# Point mutations in an antibody Fv against an S4 domain-containing protein

The target was an RNA-binding S4 domain-containing protein from Alphaproteobacteria, and the sequence used may represent a single domain of it. The binding site comprised several strands, their adjoining loops and the C-terminal tail.

Target sequence: MDRQRLDKWLWHARVVKTRTDAAALVAKGRVRINGARQTSPGHAVKAGEVLTITLDSRVRILKITGFAERRGDSAAARAIYVDLQPAPE

Starting Fv: VH: QVQLVQSGAEVKKPGSSVKVSCKASGGTFSDKEVHWVRQAPGQGLEWMGGILPKYGTTDYNQRFKGRVTITADESTSTAYMELSSLRSEDTAVYYCAREPPGNSDLKLLYYWGQGTLVTVSS VL: DIVMTQTPLSLSVTPGQPASISCRSSQSLKNSKGVEYLHWYLQKPGQSPQLLIYFVLIQASGVPDRFSGSGSGTDFTLKISRVEAEDVGVYYCMQALQYPYTFGQGTKLEIK

Predicted starting complex, target first:
Amino acid sequence: MDRQRLDKWLWHARVVKTRTDAAALVAKGRVRINGARQTSPGHAVKAGEVLTITLDSRVRILKITGFAERRGDSAAARAIYVDLQPAPE
Amino acid sequence: QVQLVQSGAEVKKPGSSVKVSCKASGGTFSDKEVHWVRQAPGQGLEWMGGILPKYGTTDYNQRFKGRVTITADESTSTAYMELSSLRSEDTAVYYCAREPPGNSDLKLLYYWGQGTLVTVSS
Amino acid sequence: DIVMTQTPLSLSVTPGQPASISCRSSQSLKNSKGVEYLHWYLQKPGQSPQLLIYFVLIQASGVPDRFSGSGSGTDFTLKISRVEAEDVGVYYCMQALQYPYTFGQGTKLEIK
């Protein structure tokens, strides 16, 4: 697997709780891919792309390193990205 | 808010040593690397070395081979850089810089001190 | 040591016009996970350096959208889509893949 829908990936990465929430997040313009805003939930993402995700209380910056065939547990989610966000003090 | 406050400017003679301090306020101190970067007048930036205060682990730029010593005092949240056997070409502004909190693999010089001018003249 | 080479070393730009700064490394800046340790700093006149862009393309907090980074491997670019007066200063690329950390020579940006 070398690509996946953006909304599906966000859901597999456990950025949001449901796939519907993932699609809404993207459609509202809350996700950038390599710095460029993406509003299509079905847009295919690739390994090496960097997502900037603006959530209600924080920003996540995740570099895509892989794709899952299904939504797994938290460990499975952490296996498909590298977290690039500095933590707040 | 993390802030790095450095000691004041110094005038030194060739052959002497200088020790610059960098006091951190806000946030945690011991688990993030503190780095030293210098800048000669009108010149670029040069990394000198760094320390992880929790373990005292240091790394040095070999260009300074044995002349630089970096230390940290966890109890005062202060890092130090000592440069020995000063020469006129060591005249520079010396900056401390620190990694952001969180994942140490970020390797960012995120917070910067205000700089300390060290002038070496006879 | 990884050598970082910036071009141009000096750049004079009319306000509102774009600017582009190149940075090349003597070897790939990718680690085993494909993360590229290339960062950009801006030193405004009389100030300490400040982080501008990290990991090639991520804007630091408070950095305007007109700043963007791109590139991969050994060839990287910083772009300013419309230069403003507050953008004057010296821009440095830096690699943090391995010690010693190394900087490019700097690119001085001026308004003409």
């Amino acid at each position: 697997m070398d690509r996946q829908r953006l909304d599906k990936w966000l859901w597999h990465a456990r950025v949001v709780k449901t796939r519907t929430d993932a699609a809404a997040l993207v459609a509202k313009g809350r996700v950038r891919i390599n710095g460029a805003r993406q509003t299509s939930p079905g847009h295919a993402v690739k390994a090496g792309e960097v997502l900037t995700i603006t959530l209600d209380s924080r920003v996540r910056i995740l570099k895509i390193t892989g794709f899952a065939e299904r939504r797994g547990d938290s460990a499975a989610a952490r296996a498909i990205y590298v977290d690039l966000q500095p933590a707040p003090e | 808010q993390v802030q790095l406050v450095q000691s004041g400017a110094e005038v030194k003679k060739p052959g002497s040593s200088v020790k610059v301090s960098c006091k951190a306020s806000g946030g945690t101190f011991s688990d993030k690397e503190v780095h030293w970067v210098r800048q000669a007048p009108g010149q670029g930036l040069e990394w000198m070395g760094g320390i992880l205060p929790k373990y005292g682990t240091t790394d040095y730029n070999q260009r300074f081979k044995g002349r630089v010593t970096i230390t940290a005092d966890e109890s005062t949240s202060t890092a130090y850089m000592e440069l020995s056997s000063l020469r006129s070409e060591d005249t520079a502004v010396y900056y401390c810089a620190r990694e952001p909190p969180g994942n140490s693999d970020l390797k960012l010089l995120y917070y910067w001190g205000q700089g300390t001018l060290v002038t070496v003249s006879s | 040591d990884i050598v970082m080479t910036q071009t141009p070393l000096s750049l004079s730009v009319t306000p509102g016009q774009p600017a582009s700064i190149s940075c090349r490394s003597s070897q790939s800046l990718k680690n085993s996970k494909g993360v590229e340790y290339l960062h950009w700093y801006l030193q405004k006149p009389g100030q300490s350096p400040q982080l501008l862009i990290y990991f090639v393309l991520i804007q630091a907090s408070g950095v305007p959208d007109r700043f963007s980074g791109s590139g991969s491997g050994t060839d990287f670019t910083l772009k300013i889509s419309r230069v403003e007066a507050e953008d004057v200063g010296v821009y440095y690329c830096m690699q943090a893949l391995q010690y010693p950390y190394t900087f490019g020579q700097g690119t001085k940006l001026e308004i003409k």

Heavy- and light-chain residues carry the prefixes H: and L:, target residues carry none, and numbering is sequential along each chain. The strands contributed R32, V50, I61, K63, V82 and D83 to the site, while the loops supplied N34, G35, T65 and the tail from L84 to E89.

Each mutant was made from, and compared with, the best variant so far, termed the working design. All structures and binding effects came from computation rather than experiment.

## L:V35A

Computed binding went down with L:V35A in CDR-L1. The valine had packed against K63 and V82, and alanine was probably too short to cover the same surface. The mutant could not be placed reliably on the target, so this remained an inference.

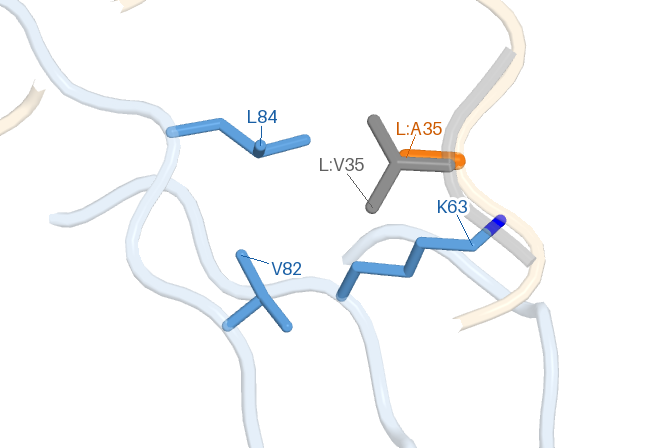
L:V35A overlaid on the earlier pose, with the old side chain in gray, the new one in orange, and target residues K63, V82 and L84 in blue. Each close-up shows one of several predicted models, with close polar atoms joined by dashes; the description keeps to bonds found in a majority of the models.

## L:V35Q

L:V35Q was also predicted to weaken binding. No dependable pose emerged, but a longer, polar side chain may have been a poor match for V82 and the aliphatic stem of K63.

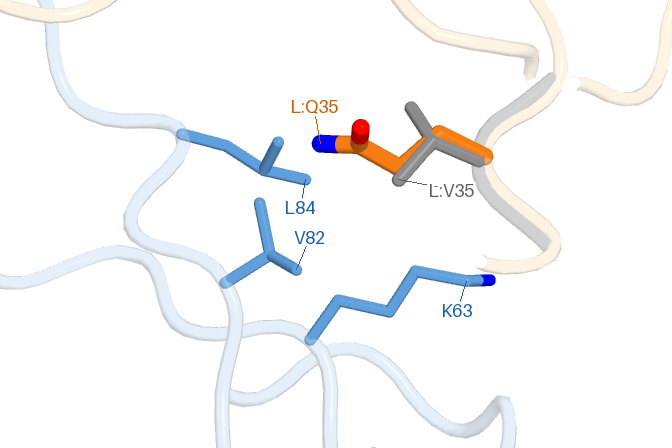
L:V35Q overlaid on the earlier pose, beside target K63, V82 and L84.

## H:L106R

In CDR-H3, H:L106R was computed to be unfavorable. Leucine had rested against L84 and P86, a nonpolar patch with little to compensate a buried charge. That mismatch was a plausible cause, although the mutant's binding mode was uncertain.

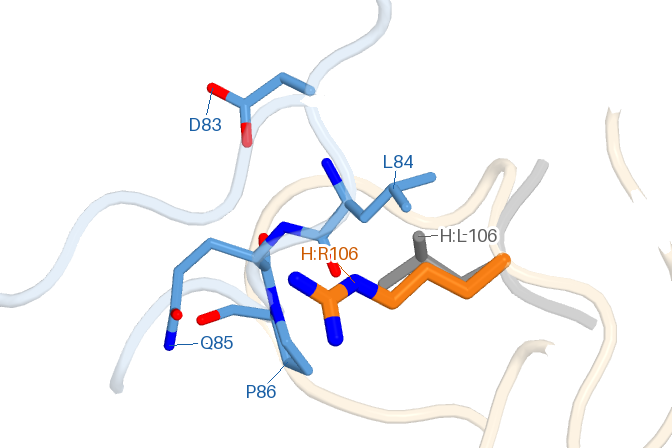
H:L106R overlaid on the earlier pose, beside target residues D83 to P86.

## H:P100L

H:P100L, in the same loop, was predicted to be deleterious. The proline had packed against P86, whereas the leucine variant gave no trustworthy complex. The larger side chain may have crowded the tail.

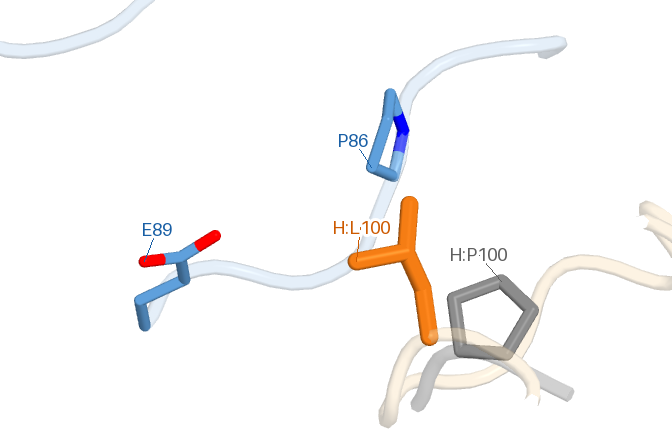
H:P100L with target P86 and E89.

## L:L57V

Computed binding went up sharply with L:L57V in CDR-L2, and this mutant became the working design. Valine contacted N34 and V50, just as leucine had, so the contacts alone did not explain the gain. A shorter, β-branched side chain may have fitted this surface with less strain.

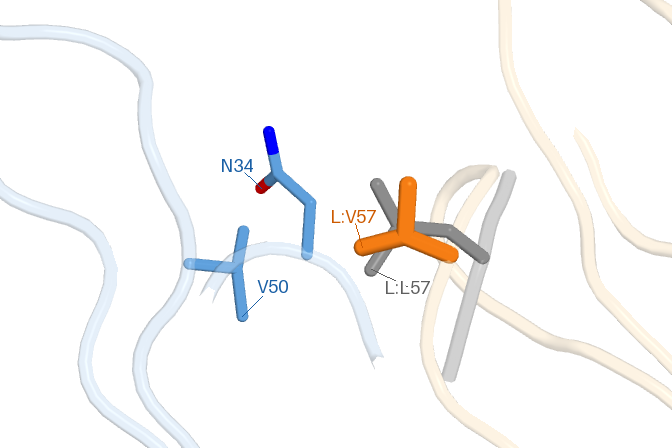
L:L57V with target N34 and V50.

## L:G34L

The CDR-L1 mutation L:G34L was predicted to weaken binding. Leucine preserved the backbone hydrogen bond to K63 and added packing against A47 and G48. Because glycine adopts backbone angles that are costly for other residues, strain in the loop may have outweighed the extra contact.

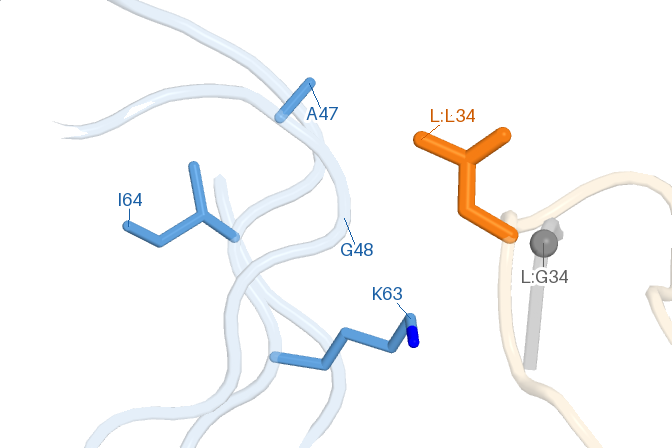
L:G34L with target A47, G48, K63 and I64.

## L:A60Q

L:A60Q in CDR-L2 was predicted to be beneficial and joined L:L57V in the working design. Neither alanine nor glutamine made a persistent contact with the target, leaving the gain without a direct explanation at the interface.

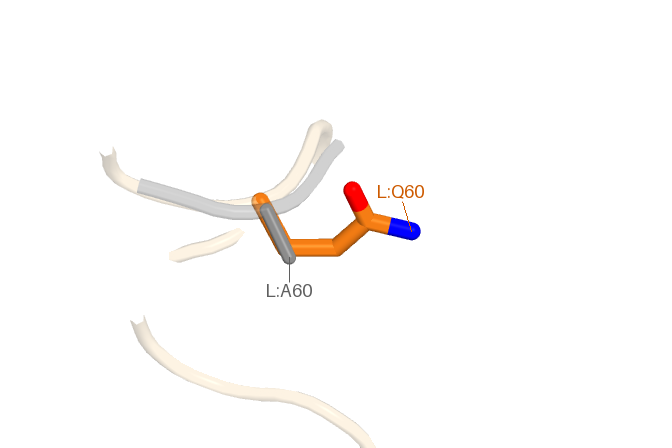
L:A60Q, with no target residue near enough to be drawn.

## L:Y54V

The framework mutation L:Y54V was computed to be strongly unfavorable. Tyrosine had lain against P86, a common pairing of an aromatic ring with proline. Valine probably could not span that distance, though the mutant's pose was too uncertain to confirm it.

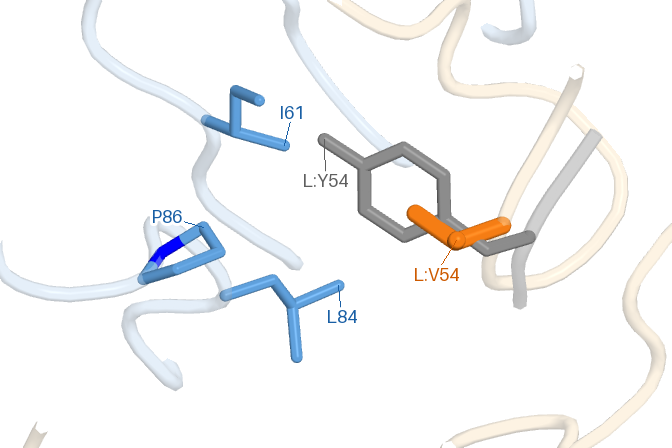
L:Y54V with target I61, L84 and P86.

## L:V35W

With L:V35W, computed binding went down steeply. In the working design, valine touched K63, V82 and L84; with tryptophan, no reliable arrangement was found. Taken with the alanine and glutamine mutants, this suggested a space suited to a compact hydrophobic residue and too tight for an indole ring.

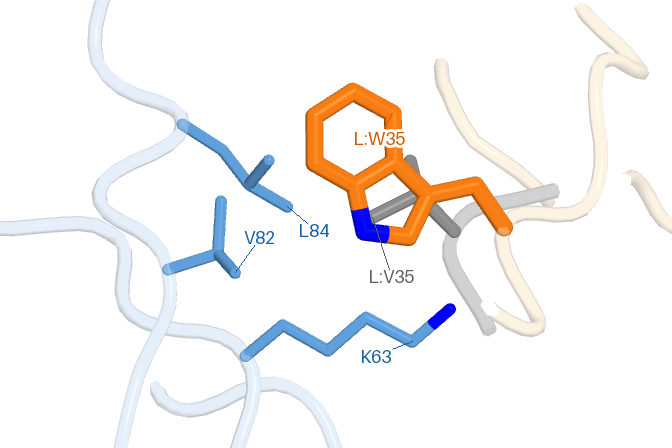
L:V35W with target K63, V82 and L84.

## H:P101K

H:P101K in CDR-H3 was predicted to strengthen binding and was carried forward. Like proline, lysine formed a main-chain hydrogen bond with the A87 backbone and packed against A87 and E89. The differences lay elsewhere: the H:T28 backbone gained a hydrogen bond to E89, and H:N103 gained both a hydrogen bond and packing with D83. Meanwhile, packing was lost between H:P100 and P86 and between H:Y111 and E89. As lysine made no new salt bridge, the benefit may have come from letting the loop settle differently once the rigid proline was gone.

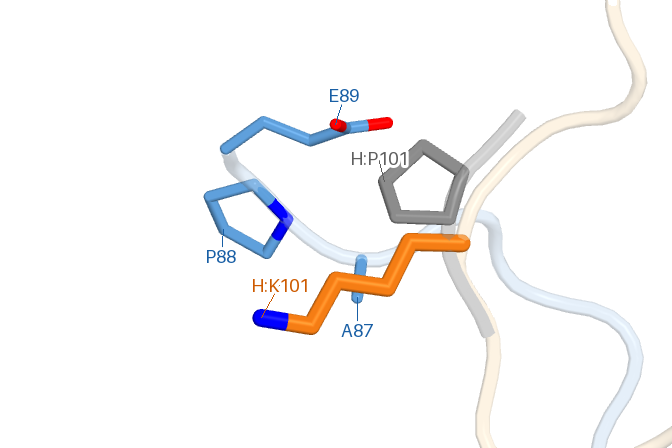
H:P101K with target A87, P88 and E89.

## L:I58F

L:I58F in CDR-L2 was predicted to be highly deleterious. Isoleucine had bridged V50, I61 and L84, but phenylalanine contacted only the first two. Neighboring L:V57 lost N34 and V50, and the salt bridge from L:D65 to R32 disappeared. The bulky ring may have pushed this region off the strands, at a cost that new packing by H:P100, H:Y111 and L:V35 along the tail did not offset.

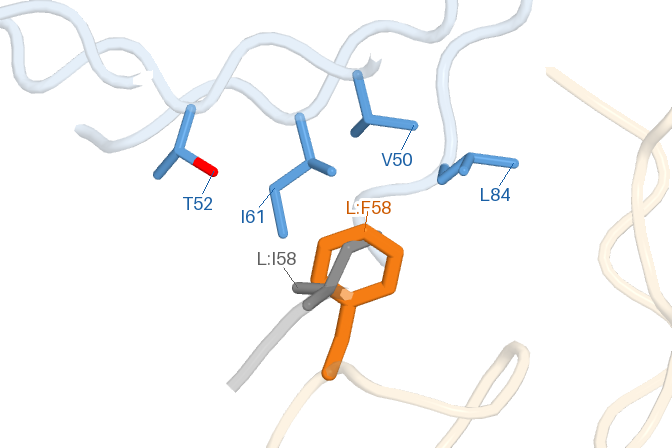
L:I58F with target V50, T52, I61 and L84.

## H:P100A

H:P100A was predicted to be neutral, and proline was retained. By this stage H:P100 only grazed P86, as did alanine. The contrast with leucine suggested that small size mattered more than the proline ring, although the two mutations were made in different backgrounds.

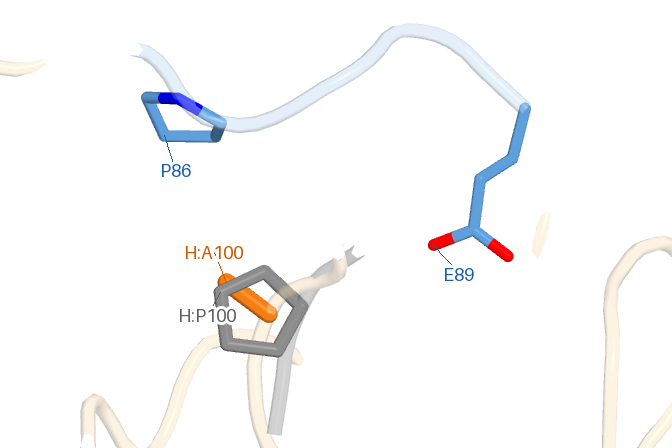
H:P100A with target P86 and E89.

## H:L106T

Computed binding went down markedly with H:L106T. Threonine kept the contact with P86 but lost L84. The hydrogen bond from H:T28 to E89 also vanished, and H:N103 exchanged its earlier D83 contacts for a bond to that residue's backbone. Although H:P100 and L:V35 gained packing against P86 and L84, respectively, the small polar residue apparently left the hydrophobic patch poorly covered.

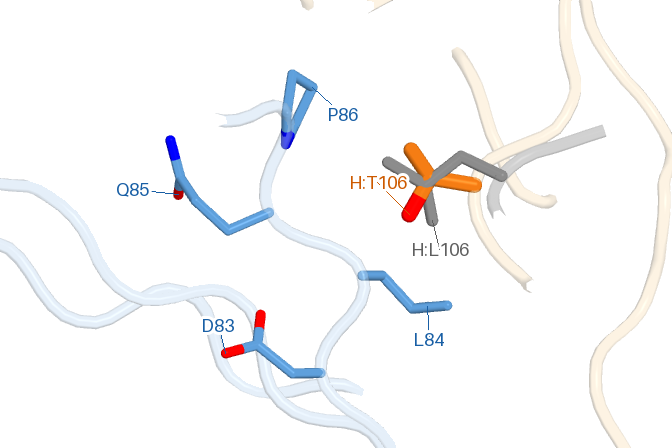
H:L106T with target residues D83 to P86.

## L:Y54V

Repeated in the updated working design, L:Y54V was again computed to be unfavorable, though less severely. Tyrosine packed against P86, while valine made no lasting contact with the target. This supported the inference that the position needed the reach of the ring.

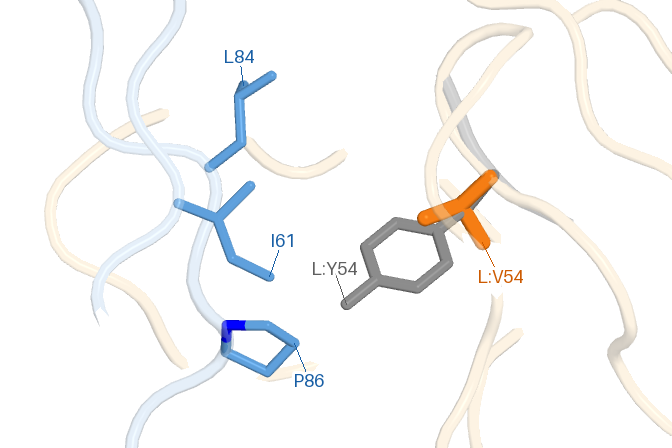
L:Y54V beside target I61, L84 and P86.

## H:S104G

H:S104G in CDR-H3 left computed binding essentially unchanged and was not adopted. Serine's hydrogen bond to the D83 backbone was lost, along with the contacts of H:N103 with D83 and of H:L106 with P86. Renewed packing of H:P100 against P86 and H:Y111 against E89 may have compensated. Exposed hydrogen bonds also often contribute little, since water can replace them.

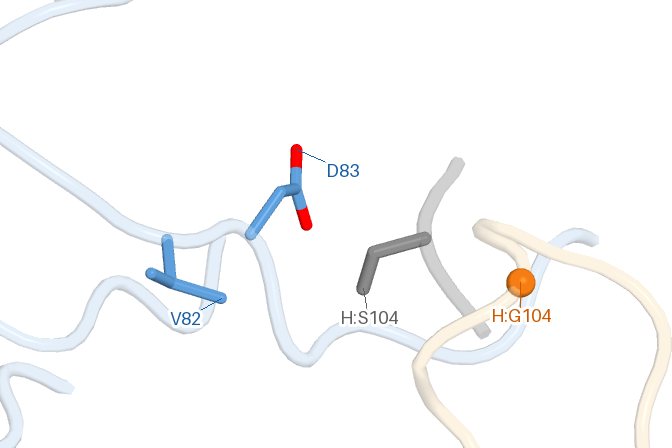
H:S104G with target V82 and D83.

## H:L106I

The conservative mutation H:L106I was predicted to be neutral, so leucine stayed. Isoleucine held L84 but released P86, which H:P100 took up. Nearby, H:D105 gained packing against V82, and H:N103 gave up its earlier D83 contacts to replace H:S104 in bonding to the D83 backbone. Set beside threonine, which had kept only P86, this suggested that L84 was the more important partner.

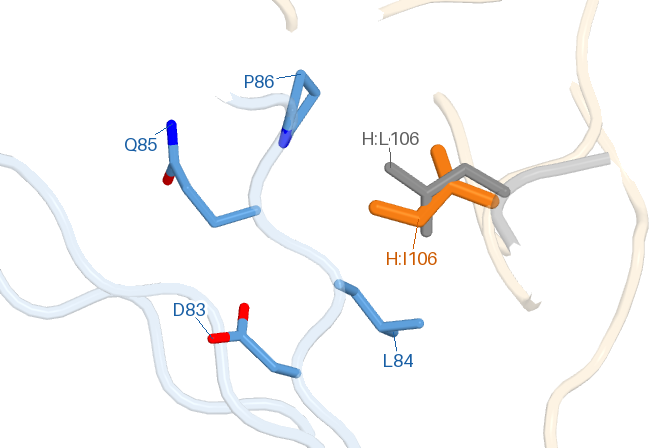
H:L106I with target residues D83 to P86.

## The final design and the preferences of the site

The best design overall combined L:L57V, L:A60Q and H:P101K. Its computed binding was far above that of the starting Fv, and its interface was modelled with confidence.

Final Fv: VH: QVQLVQSGAEVKKPGSSVKVSCKASGGTFSDKEVHWVRQAPGQGLEWMGGILPKYGTTDYNQRFKGRVTITADESTSTAYMELSSLRSEDTAVYYCAREPKGNSDLKLLYYWGQGTLVTVSS VL: DIVMTQTPLSLSVTPGQPASISCRSSQSLKNSKGVEYLHWYLQKPGQSPQLLIYFVVIQQSGVPDRFSGSGSGTDFTLKISRVEAEDVGVYYCMQALQYPYTFGQGTKLEIK

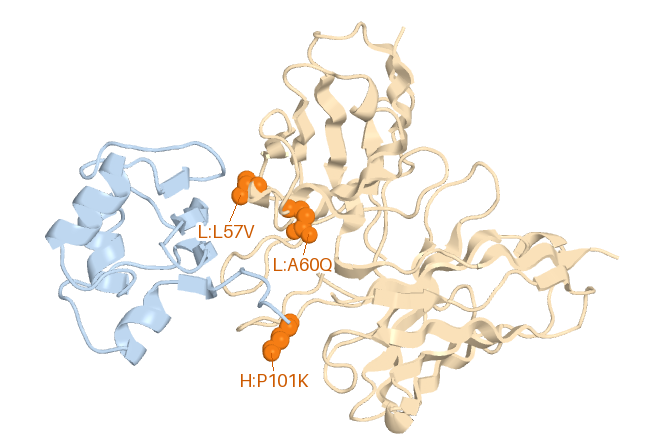
The final complex, with the target in pale blue, the binder in pale orange, and side chains that differ from the start as orange spheres.

The predictions favored closely fitted hydrophobic side chains over the strands and the start of the tail. These were valine at L:35 against K63 and V82, valine rather than leucine at L:57 against N34 and V50, and isoleucine at L:58 across V50, I61 and L84. They also favored leucine or isoleucine at H:106 to cover L84, and tyrosine at L:54 to reach P86. L:F55 and L:K33 added packing against L84 and V82, respectively, but were not varied.

Polar contacts surrounded this core in the model. L:D65 and H:R98 formed salt bridges with R32 and E89, H:T28 and H:Y111 hydrogen-bonded to E89, and H:N103 engaged D83, although none of these positions was mutated. Glycine was preferred to leucine at L:34, and lysine to proline at H:101, both positions that hydrogen-bonded through their backbones. Glutamine was favored at L:60 without any stable target contact. H:100 tolerated proline or alanine, and H:104 serine or glycine.

The predictions disfavored added bulk at L:34, L:35, L:58 and H:100, shorter side chains at L:35 and L:54, and polar or charged replacements at L:35 and H:106. Against this target, the fit of a side chain appeared to matter more than the amount of surface it offered.